# Reading an interface swap by swap: a minibinder for a Clostridiaceae phosphatase domain

The starting design is a 64-residue minibinder that rests its second helix against the target, a phosphotyrosine protein phosphatase I domain-containing protein from Clostridiaceae. All structures and outcomes here are model predictions, not experimental results.

Starting design: QTPEELKKESPPYYDFLLMNYYYAVNHDDHDHDHDHDHDHDHHHHMTFEEAEKSPEFQEIAAAQ

Target: MKVLFVCTGNTCRSPMAEVIFNETYLKAEADSRGLFVQRGSTISEETRKILKREYGYDEDREAEELMDLDLAEAEYVITMTEAQKREVKRRYGGERVYTLKELAGESGDVMDPYGMKEEIYLRTFSEIRRLIHKITQFDKYRR

Modelled complex:
């Protein structure tokens, strides 16, 4: 089963979600994409520092834009915001497009840390981790 | 709480839970390197409806 995390730039929130999910849940695979990717951009320095510290994740990968082929392969498309959910549905339609909070039985959006202090990146990371742990707690293969 | 209550209160989470269960029961029969007694039985695919109604899924959903 494949899960696709989506945010705007694929440099902060969706890379956080991808890494957290793959480190948390062993029976599925996560990938991530952006809706409006700037060419040549990579995972933000603030995000890389957090992921390295928390998981030993030390890859400097390029941001990748969401394409229709990605939706054909994913069972779930999980966005960080309602606006991103609407944009995915507008471009591609599709079933099982949810926000991360909606999937966790909550409402609202995951905060965008872009251009903000390291503390805000850490708060965003902690919220995404909490939400992913909540949606994966049902499975004995967690961890 | 009941599986029906979970489905009403959190439809996306219920769907995610059911899909994960469906995959586990239908795709968990692939070979494991150290389990040579597995016969690769692909004939017991559950439908989505059968998975939802199963006692095992109902118990998982009720535990949420």
């Amino acid at each position: 089963m494949k899960v696709l995390f989506v945010c705007t730039g694929n440099t902060c929130r969706s890379p956080m979600a991808e890494v957290i999910f793959n480190e948390t849940y062993l029976k599925a695979e996560a990938d991530s994409r952006g809706l409006f990717v700037q060419r040549g951009s990579t995972i933000s320095e603030e995000t890389r520092k957090i992921l390295k510290r928390e998981y030993g994740y030390d890859e400097d990968r390029e941001a990748e834009e969401l394409m229709d082929l990605d939706l054909a392969e994913a069972e779930y498309v999980i966005t960080m915001t309602e606006a991103q959910k609407r944009e995915v549905k507008r471009r591609y339609g599709g079933e099982r497009v949810y926000t991360l909070k909606e999937l966790a039985g909550e409402s609202g959006d995951v905060m965008d840390p872009y251009g903000m202090k390291e503390e805000i990146y850490l708060r965003t990371f902690s919220e995404i981790r909490r939400l992913i742990h909540k949606i994966t707690q049902f499975d004995k293969y967690r961890r | 709480q009941t599986p029906e209550e979970l489905k009403k209160e959190s439809p996306p989470y219920y769907d995610f839970l059911l899909m994960n269960y469906y995959y586990a029961v239908n795709h968990d029969d692939h070979d494991h390197d150290h389990d040579h007694d597995h016969d690769h039985d692909h004939h017991h695919h559950m439908t989505f409806e059968e998975a939802e109604k199963s006692p095992e899924f109902q118990e998982i959903a009720a535990a949420q």

At the centre, binder Phe16 sits among target Phe21, Tyr76, Leu103, Ile135 and Phe138, flanked by binder Pro12, Tyr13, Leu17 and Met19. Binder Asp15, Asn20 and Tyr23 hydrogen-bond to target Tyr76, Tyr25 and Glu75, respectively.

Every swap is in the binder. Each mutant is made from, and compared with, the reference: the best design so far.

## p.Pro12Leu/p.Asn20Leu/p.His27Gln

Pro12 lies against target Tyr98, Glu102 and Leu103, Asn20 meets target Met1, Tyr25 and Phe138, and His27 has no lasting partner. What do two leucines and a glutamine do?

Prediction: The mutant ranks higher and becomes the reference. The pose shifts: Leu20 adds target Thr136 and bonds to target Tyr25 through its own backbone, while Leu12 loses target Leu103 and binder Asp15 loses its polar links. Added hydrophobic packing may outweigh those losses, though no swap can be credited alone.

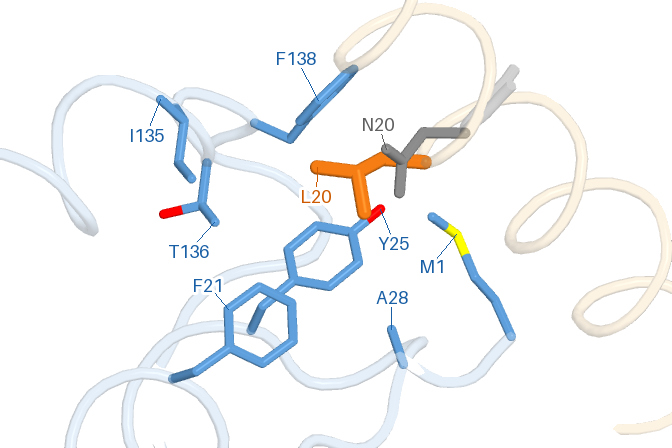
p.Asn20Leu near target Met1, Tyr25 and Phe138, with the old side chain gray, the new one orange and target residues blue. Only one of the repeated predictions is pictured each time, with dashes for its possible hydrogen bonds; the discussion ignores those that don't recur across predictions.

## p.Leu20Tyr/p.Val25Thr/p.Asp31His

Leu20 nestles among target Met1, Tyr25, Thr136 and Phe138. Binder Val25 grazes target Tyr141, and binder Asp31 has no steady contact. How do tyrosine, threonine and histidine fare?

Prediction: They score far below the reference, and the binder cannot be placed reliably. Tyrosine may be too bulky at position 20, but its effect is not isolated.

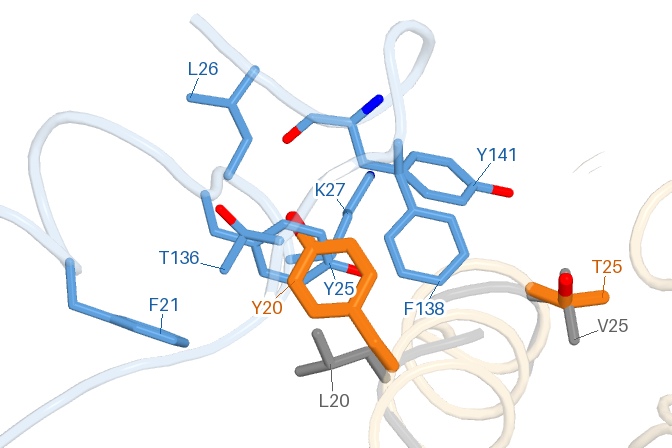
p.Leu20Tyr/p.Val25Thr overlaid on the reference pose, near target Tyr25, Phe138 and Tyr141.

## p.Glu9Lys/p.Tyr21Phe/p.Gln27His

Glu9 makes no steady contact, Tyr21 leans on target Phe138, and binder Gln27 brushes target Lys27. What follows from reversing a charge, removing a hydroxyl and restoring histidine?

Prediction: The combination is predicted to be strongly deleterious, leaving no dependable pose. These few contacts do not explain the drop.

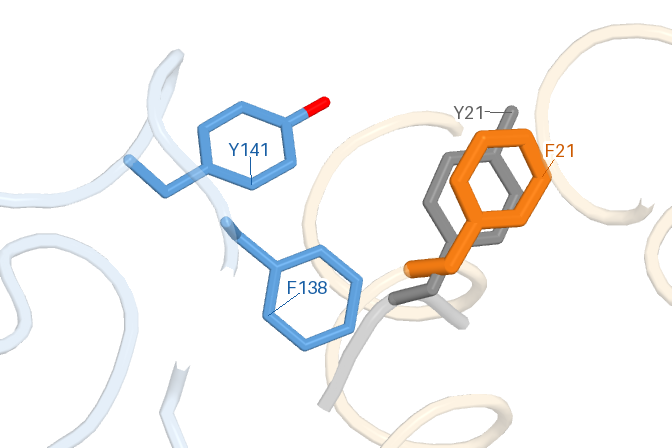
p.Tyr21Phe overlaid on the reference pose, beside target Phe138 and Tyr141.

## p.Phe16Arg

In the reference, Phe16 is surrounded by target Val3, Tyr76, Ile78, Leu103 and Ile135. What happens with arginine there?

Prediction: The mutant ranks far lower, its placement uncertain. The likely cost is burying a charge among largely nonpolar side chains that cannot replace the water it gives up.

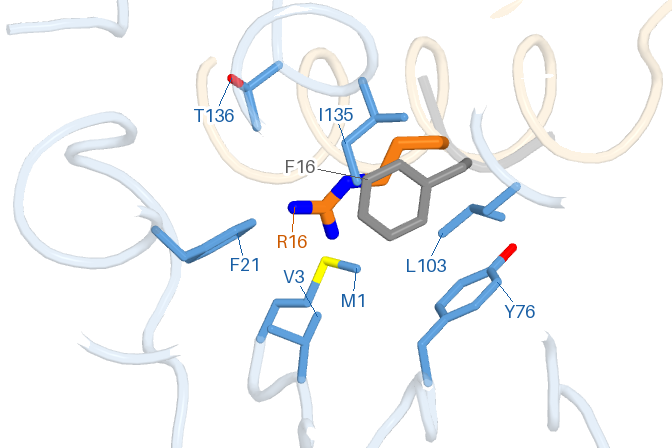
p.Phe16Arg overlaid on the reference pose, among target Val3, Tyr76 and Leu103.

## p.Leu20Glu/p.Gln27Glu/p.Asp31Gln

Leu20 occupies the patch around target Met1 and Phe138, while binder Gln27 just reaches target Lys27 and binder Asp31 lacks a partner. How do two glutamates and a glutamine compare?

Prediction: The modelled interface deteriorates sharply, and no trustworthy pose remains. Any attraction between Glu27 and the target lysine is probably outweighed by a charge in the nonpolar patch.

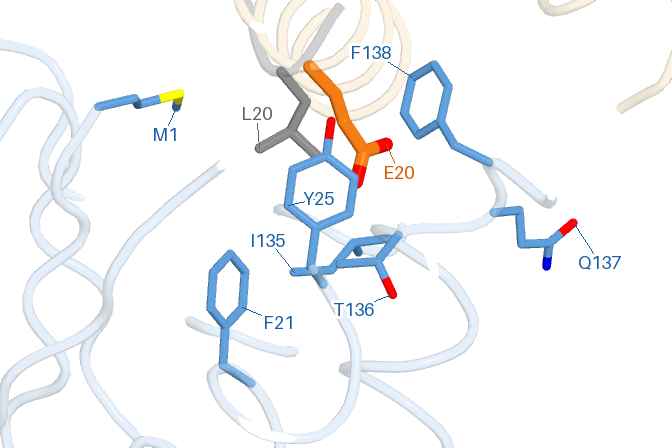
p.Leu20Glu overlaid on the reference pose, near target Met1, Tyr25 and Phe138.

## p.Met19Lys/p.Leu20Asn/p.Gln27His

Met19 lies along target Met1 and Tyr76. It becomes lysine, while Leu20, by target Phe138, and Gln27, by target Lys27, revert to their starting identities. Where does this mutant land?

Prediction: It scores far below the reference, without a settled placement. Making two adjacent hydrophobic residues polar plausibly removes too much packing.

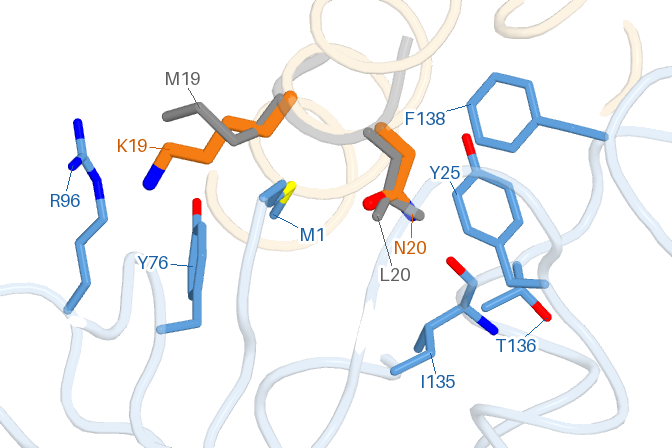
p.Met19Lys/p.Leu20Asn overlaid on the reference pose, near target Met1, Tyr25 and Tyr76.

## p.Phe16His/p.Met19Ile/p.Asp28Asn

Phe16 and Met19 both contact target Tyr76, whereas binder Asp28 has no steady partner in this reference. What do histidine, isoleucine and asparagine bring?

Prediction: Together they rank far lower, and the pose becomes unreliable. Either interface swap, or both, could be responsible.

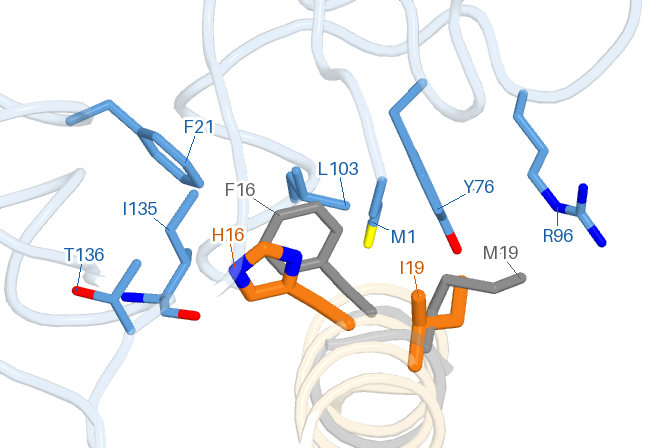
p.Phe16His/p.Met19Ile overlaid on the reference pose, near target Met1, Tyr76 and Leu103.

## p.Phe16His

Here only Phe16 changes, in the pocket lined by target Val3, Ile78 and Leu103. How does one ring substitute for another?

Prediction: Histidine alone is predicted to be highly deleterious, with no credible docking. Its smaller, more polar ring probably fills the pocket poorly and buries nitrogens that need hydrogen-bond partners.

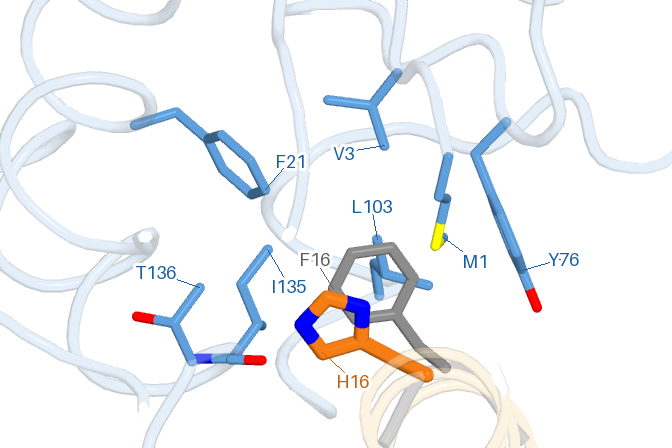
p.Phe16His overlaid on the reference pose, among target Val3, Leu103 and Ile135.

## p.Tyr13Glu/p.Phe16Met/p.Asp31Met

Tyr13 rests on target Lys134 and Ile135, hydrogen-bonding to the lysine's backbone. Binder Phe16 fills the pocket, and Asp31 has no lasting contact. What about glutamate and two methionines?

Prediction: The mutant scores far below the reference and has no clear pose. Losing two aromatic contacts is a likely cause, though methionine at 16 cannot be judged separately.

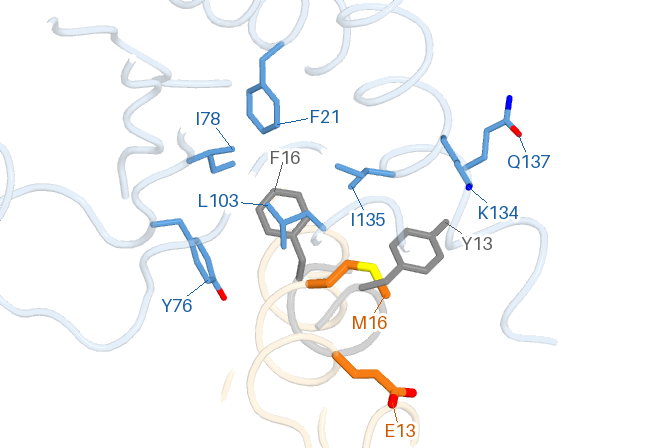
p.Tyr13Glu/p.Phe16Met with target Tyr76, Leu103, Lys134 and Ile135.

## p.Phe16Trp

Phe16 reaches target Val3 and Ile78 on the strands lining the pocket. What does a larger aromatic side chain do?

Prediction: The modelled interface deteriorates greatly, leaving the binder's position in doubt. Tryptophan may simply not fit, which suggests that the pocket selects for size and shape as well as hydrophobicity.

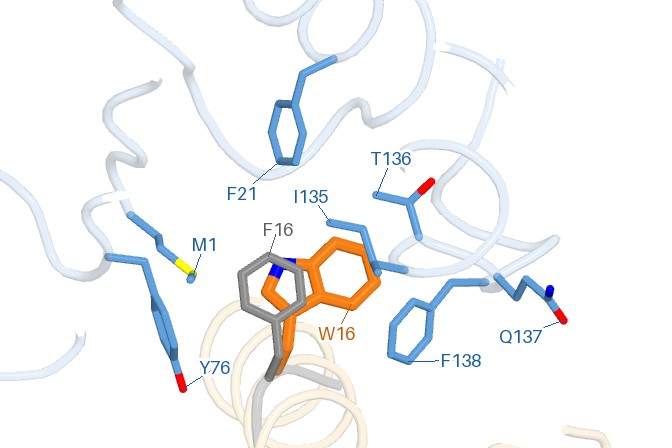
p.Phe16Trp overlaid on the reference pose, among target Phe21, Tyr76 and Ile135.

## p.Met19Ile

Met19 spans target Met1 and Tyr76. How does isoleucine, also hydrophobic, perform as the only swap?

Prediction: It ranks far lower, and no convincing arrangement emerges. Isoleucine branches next to the backbone and may lack the reach and flexibility of an unbranched chain.

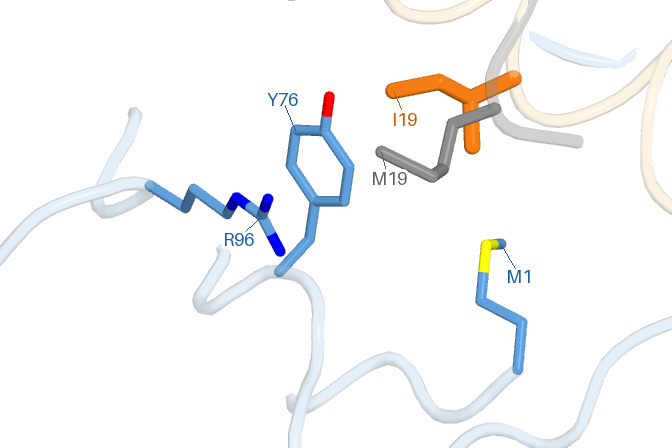
p.Met19Ile beside target Met1, Tyr76 and Arg96.

## p.Tyr13Leu

Tyr13 contacts target Lys134 and Ile135, with a hydrogen bond to the former's backbone. How does leucine perform as the only swap?

Prediction: The modelled interface improves, and this mutant becomes the reference. Leu13 keeps target Ile135 and forms a backbone-to-backbone hydrogen bond with target Leu103, which binder Leu12 now touches too. The more compact side chain may let the helix settle closer while still covering nonpolar surface.

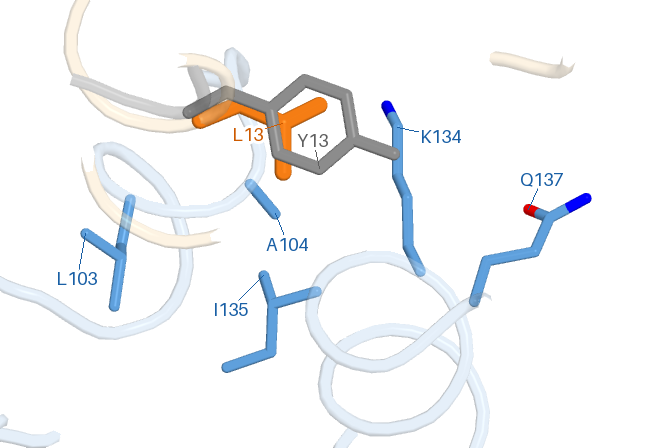
p.Tyr13Leu beside target Leu103, Lys134 and Ile135.

## p.Leu12Ala/p.Asp15Glu/p.Leu20Gln

Leu12 covers target Tyr98, Glu102 and Leu103, Asp15 skims target Tyr76, and Leu20 reaches target Thr136 and Phe138. What is the effect of alanine, glutamate and glutamine?

Prediction: The mutant ranks lower. Glu15 hydrogen-bonds to target Tyr76 and Gln20 to the backbone of target Ile135, but position 20 loses target Thr136 and Phe138, and position 12 loses target Glu102. The new bonds apparently do not repay the lost packing.

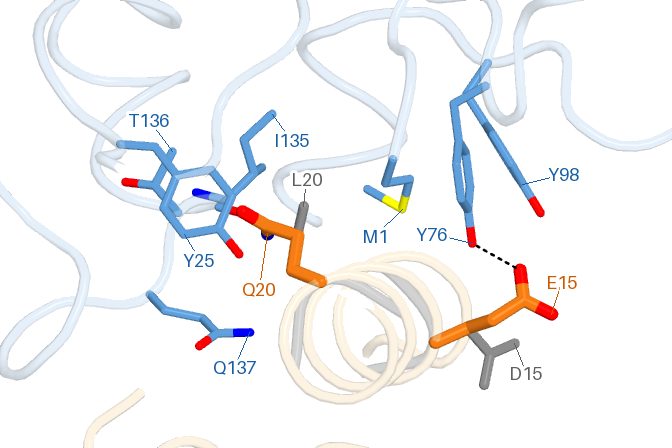
p.Asp15Glu/p.Leu20Gln with target Tyr25, Tyr76 and Ile135.

## p.Leu13Val

Leu13 touches target Ile135 and shares a backbone hydrogen bond with target Leu103. What changes with valine, one carbon smaller?

Prediction: The swap is predicted to be severely deleterious, with no reliable pose. Valine may be too short to reach target Ile135, and its branching is less favorable in a helix.

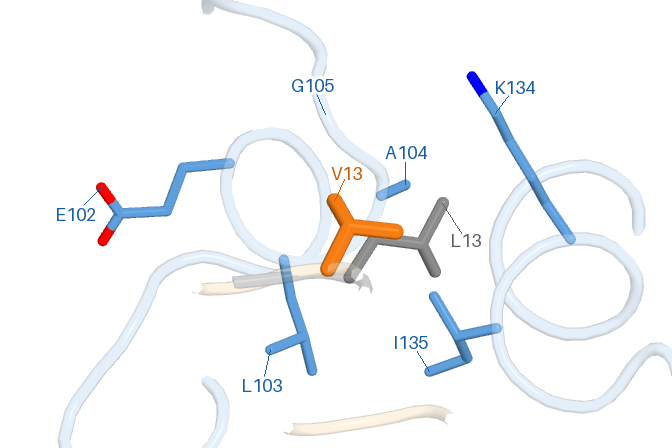
p.Leu13Val overlaid on the reference pose, near target Leu103 and Ile135.

## p.Leu12Ile

Leu12 lies across target Tyr98, Glu102 and Leu103. How does its isomer compare?

Prediction: The swap is predicted to be roughly neutral, so the reference keeps leucine. Ile12 holds the same partners, suggesting a site tolerant of shape. The backbone bond from binder Leu13 disappears, as does the contact between binder Phe16 and target Ile78, so neither seems essential.

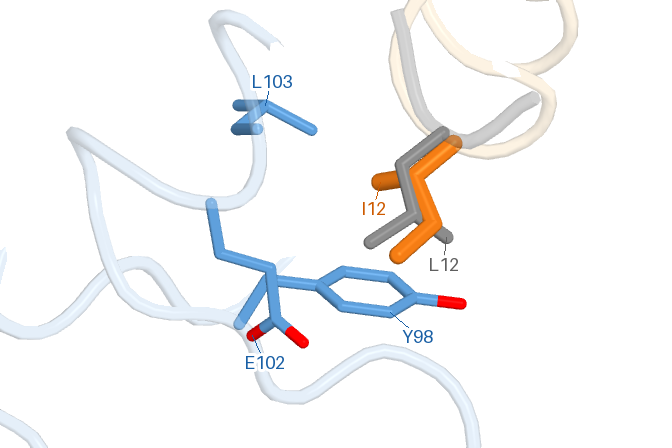
p.Leu12Ile against target Tyr98, Glu102 and Leu103.

## p.Leu12Ala/p.Met19Lys/p.Ile60Phe

Leu12 covers the patch at target Tyr98, Met19 meets target Met1 and Tyr76, and Ile60, on the binder's fourth helix, touches target Phe138. How do alanine, lysine and phenylalanine fare?

Prediction: They score below the reference. Lys19 keeps methionine's partners and adds a salt bridge to target Glu75, and Phe60 adds target Gln137. However, Ala12 retains only target Tyr98, and binder Leu17 and Leu20 lose target Phe138. Thinner packing may again be the cost.

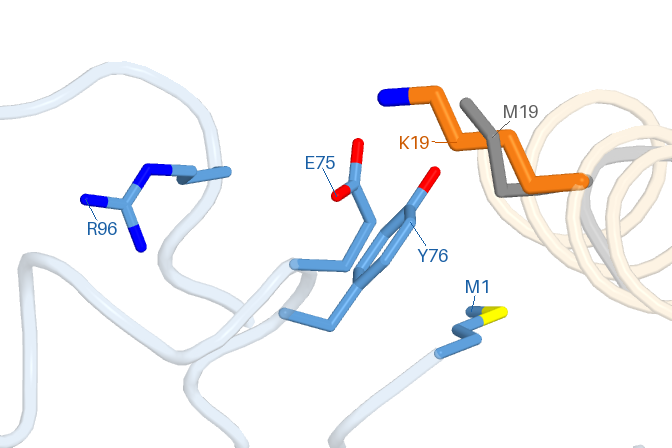
p.Met19Lys with target Met1, Glu75 and Tyr76.

## p.Leu20Glu

Leu20 sits between target Met1, Tyr25, Thr136 and Phe138. What does glutamate do without accompanying swaps?

Prediction: This mutant ranks far lower and cannot be docked with confidence. Glutamate alone is enough, probably because its carboxylate must shed water with no positive partner among those residues.

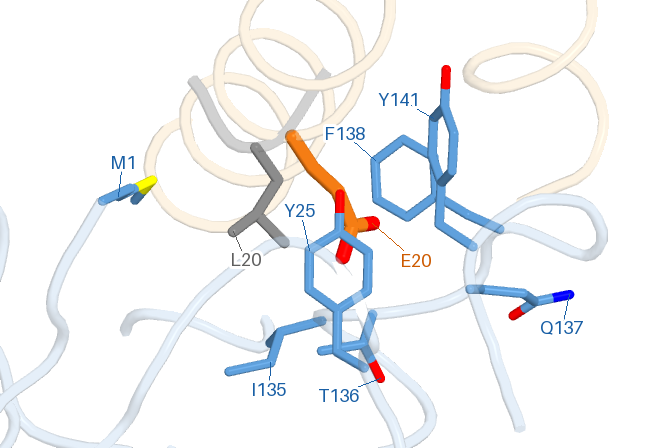
p.Leu20Glu overlaid on the reference pose, among target Tyr25, Thr136 and Phe138.

## p.Ser10Asn/p.Leu12Ala/p.Leu20Gln

Ser10, in a binder loop, lightly touches target Gly105, while Leu12 and Leu20 cover the patches at target Tyr98 and Phe138. What results from asparagine, alanine and glutamine?

Prediction: The modelled interface deteriorates. Asn10 and Gln20 bond to the backbones of target Leu103 and Ile135, and binder Asp15 regains its links to target Tyr76 and Arg96. Yet both former leucine positions lose packing, which seems to matter more.

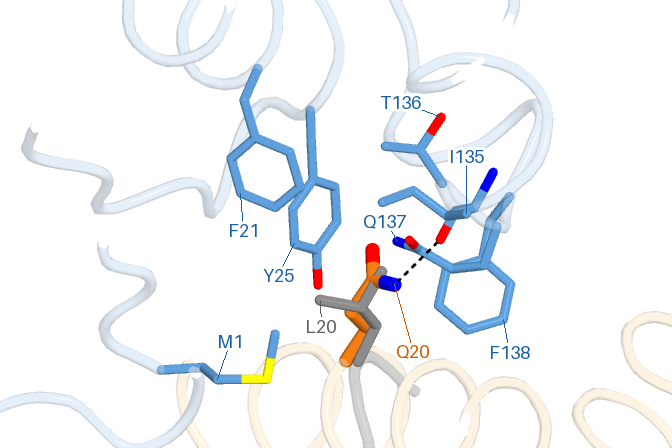
p.Leu20Gln near target Met1, Tyr25 and Ile135.

## p.Leu13Tyr/p.Leu20Asn/p.Ile60Val

Leu13 contacts target Ile135, and binder Leu20 and Ile60 share target Phe138. What happens when both leucines revert and Ile60 shortens to valine?

Prediction: The mutant scores far below the reference, its pose unresolved. It undoes the favorable swap at 13 and may also uncover target Phe138, though the contributions cannot be separated.

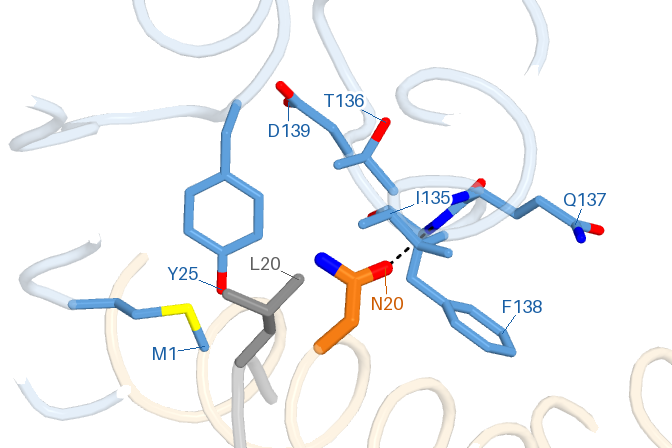
p.Leu20Asn overlaid on the reference pose, near target Tyr25 and Phe138.

## The resulting design and what the target wants

The best design is the p.Tyr13Leu mutant, which carries p.Pro12Leu/p.Tyr13Leu/p.Asn20Leu/p.His27Gln relative to the start. It ranks far higher than the starting design, and its interface is predicted with confidence.

Final design: QTPEELKKESPLLYDFLLMLYYYAVNQDDHDHDHDHDHDHDHHHHMTFEEAEKSPEFQEIAAAQ

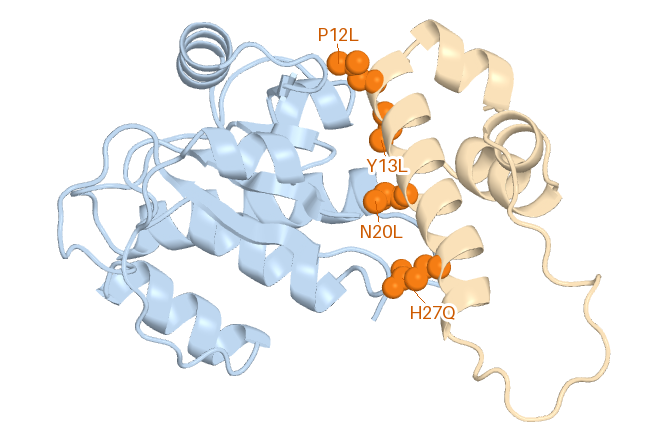
The final complex, with the target pale blue, the binder pale orange and side chains that differ from the start as orange spheres.

The predictions favor a closely fitted hydrophobic face on the binder's second helix. At its centre they favor phenylalanine at 16, against target Val3, Tyr76, Ile78, Leu103 and Ile135. Leucine is preferred at 13, beside target Ile135, and at 20, between target Tyr25 and Phe138. Position 12 accepts leucine or isoleucine, while 19 appears to need a long, unbranched chain such as methionine.

Around this core, binder Leu17, Tyr21 and Ile60 gather on target Phe138, and binder Tyr23, Asp28 and Glu56 make polar links to target Glu75, Lys27 and Lys140, respectively. No single swap tests these contacts.

The predictions disfavor charge at 16 or 20, histidine or tryptophan at 16, valine at 13 and isoleucine at 19. They also argue against trading packing for hydrogen bonds or salt bridges: the mutants that gain such bonds while thinning the hydrophobic face all rank lower.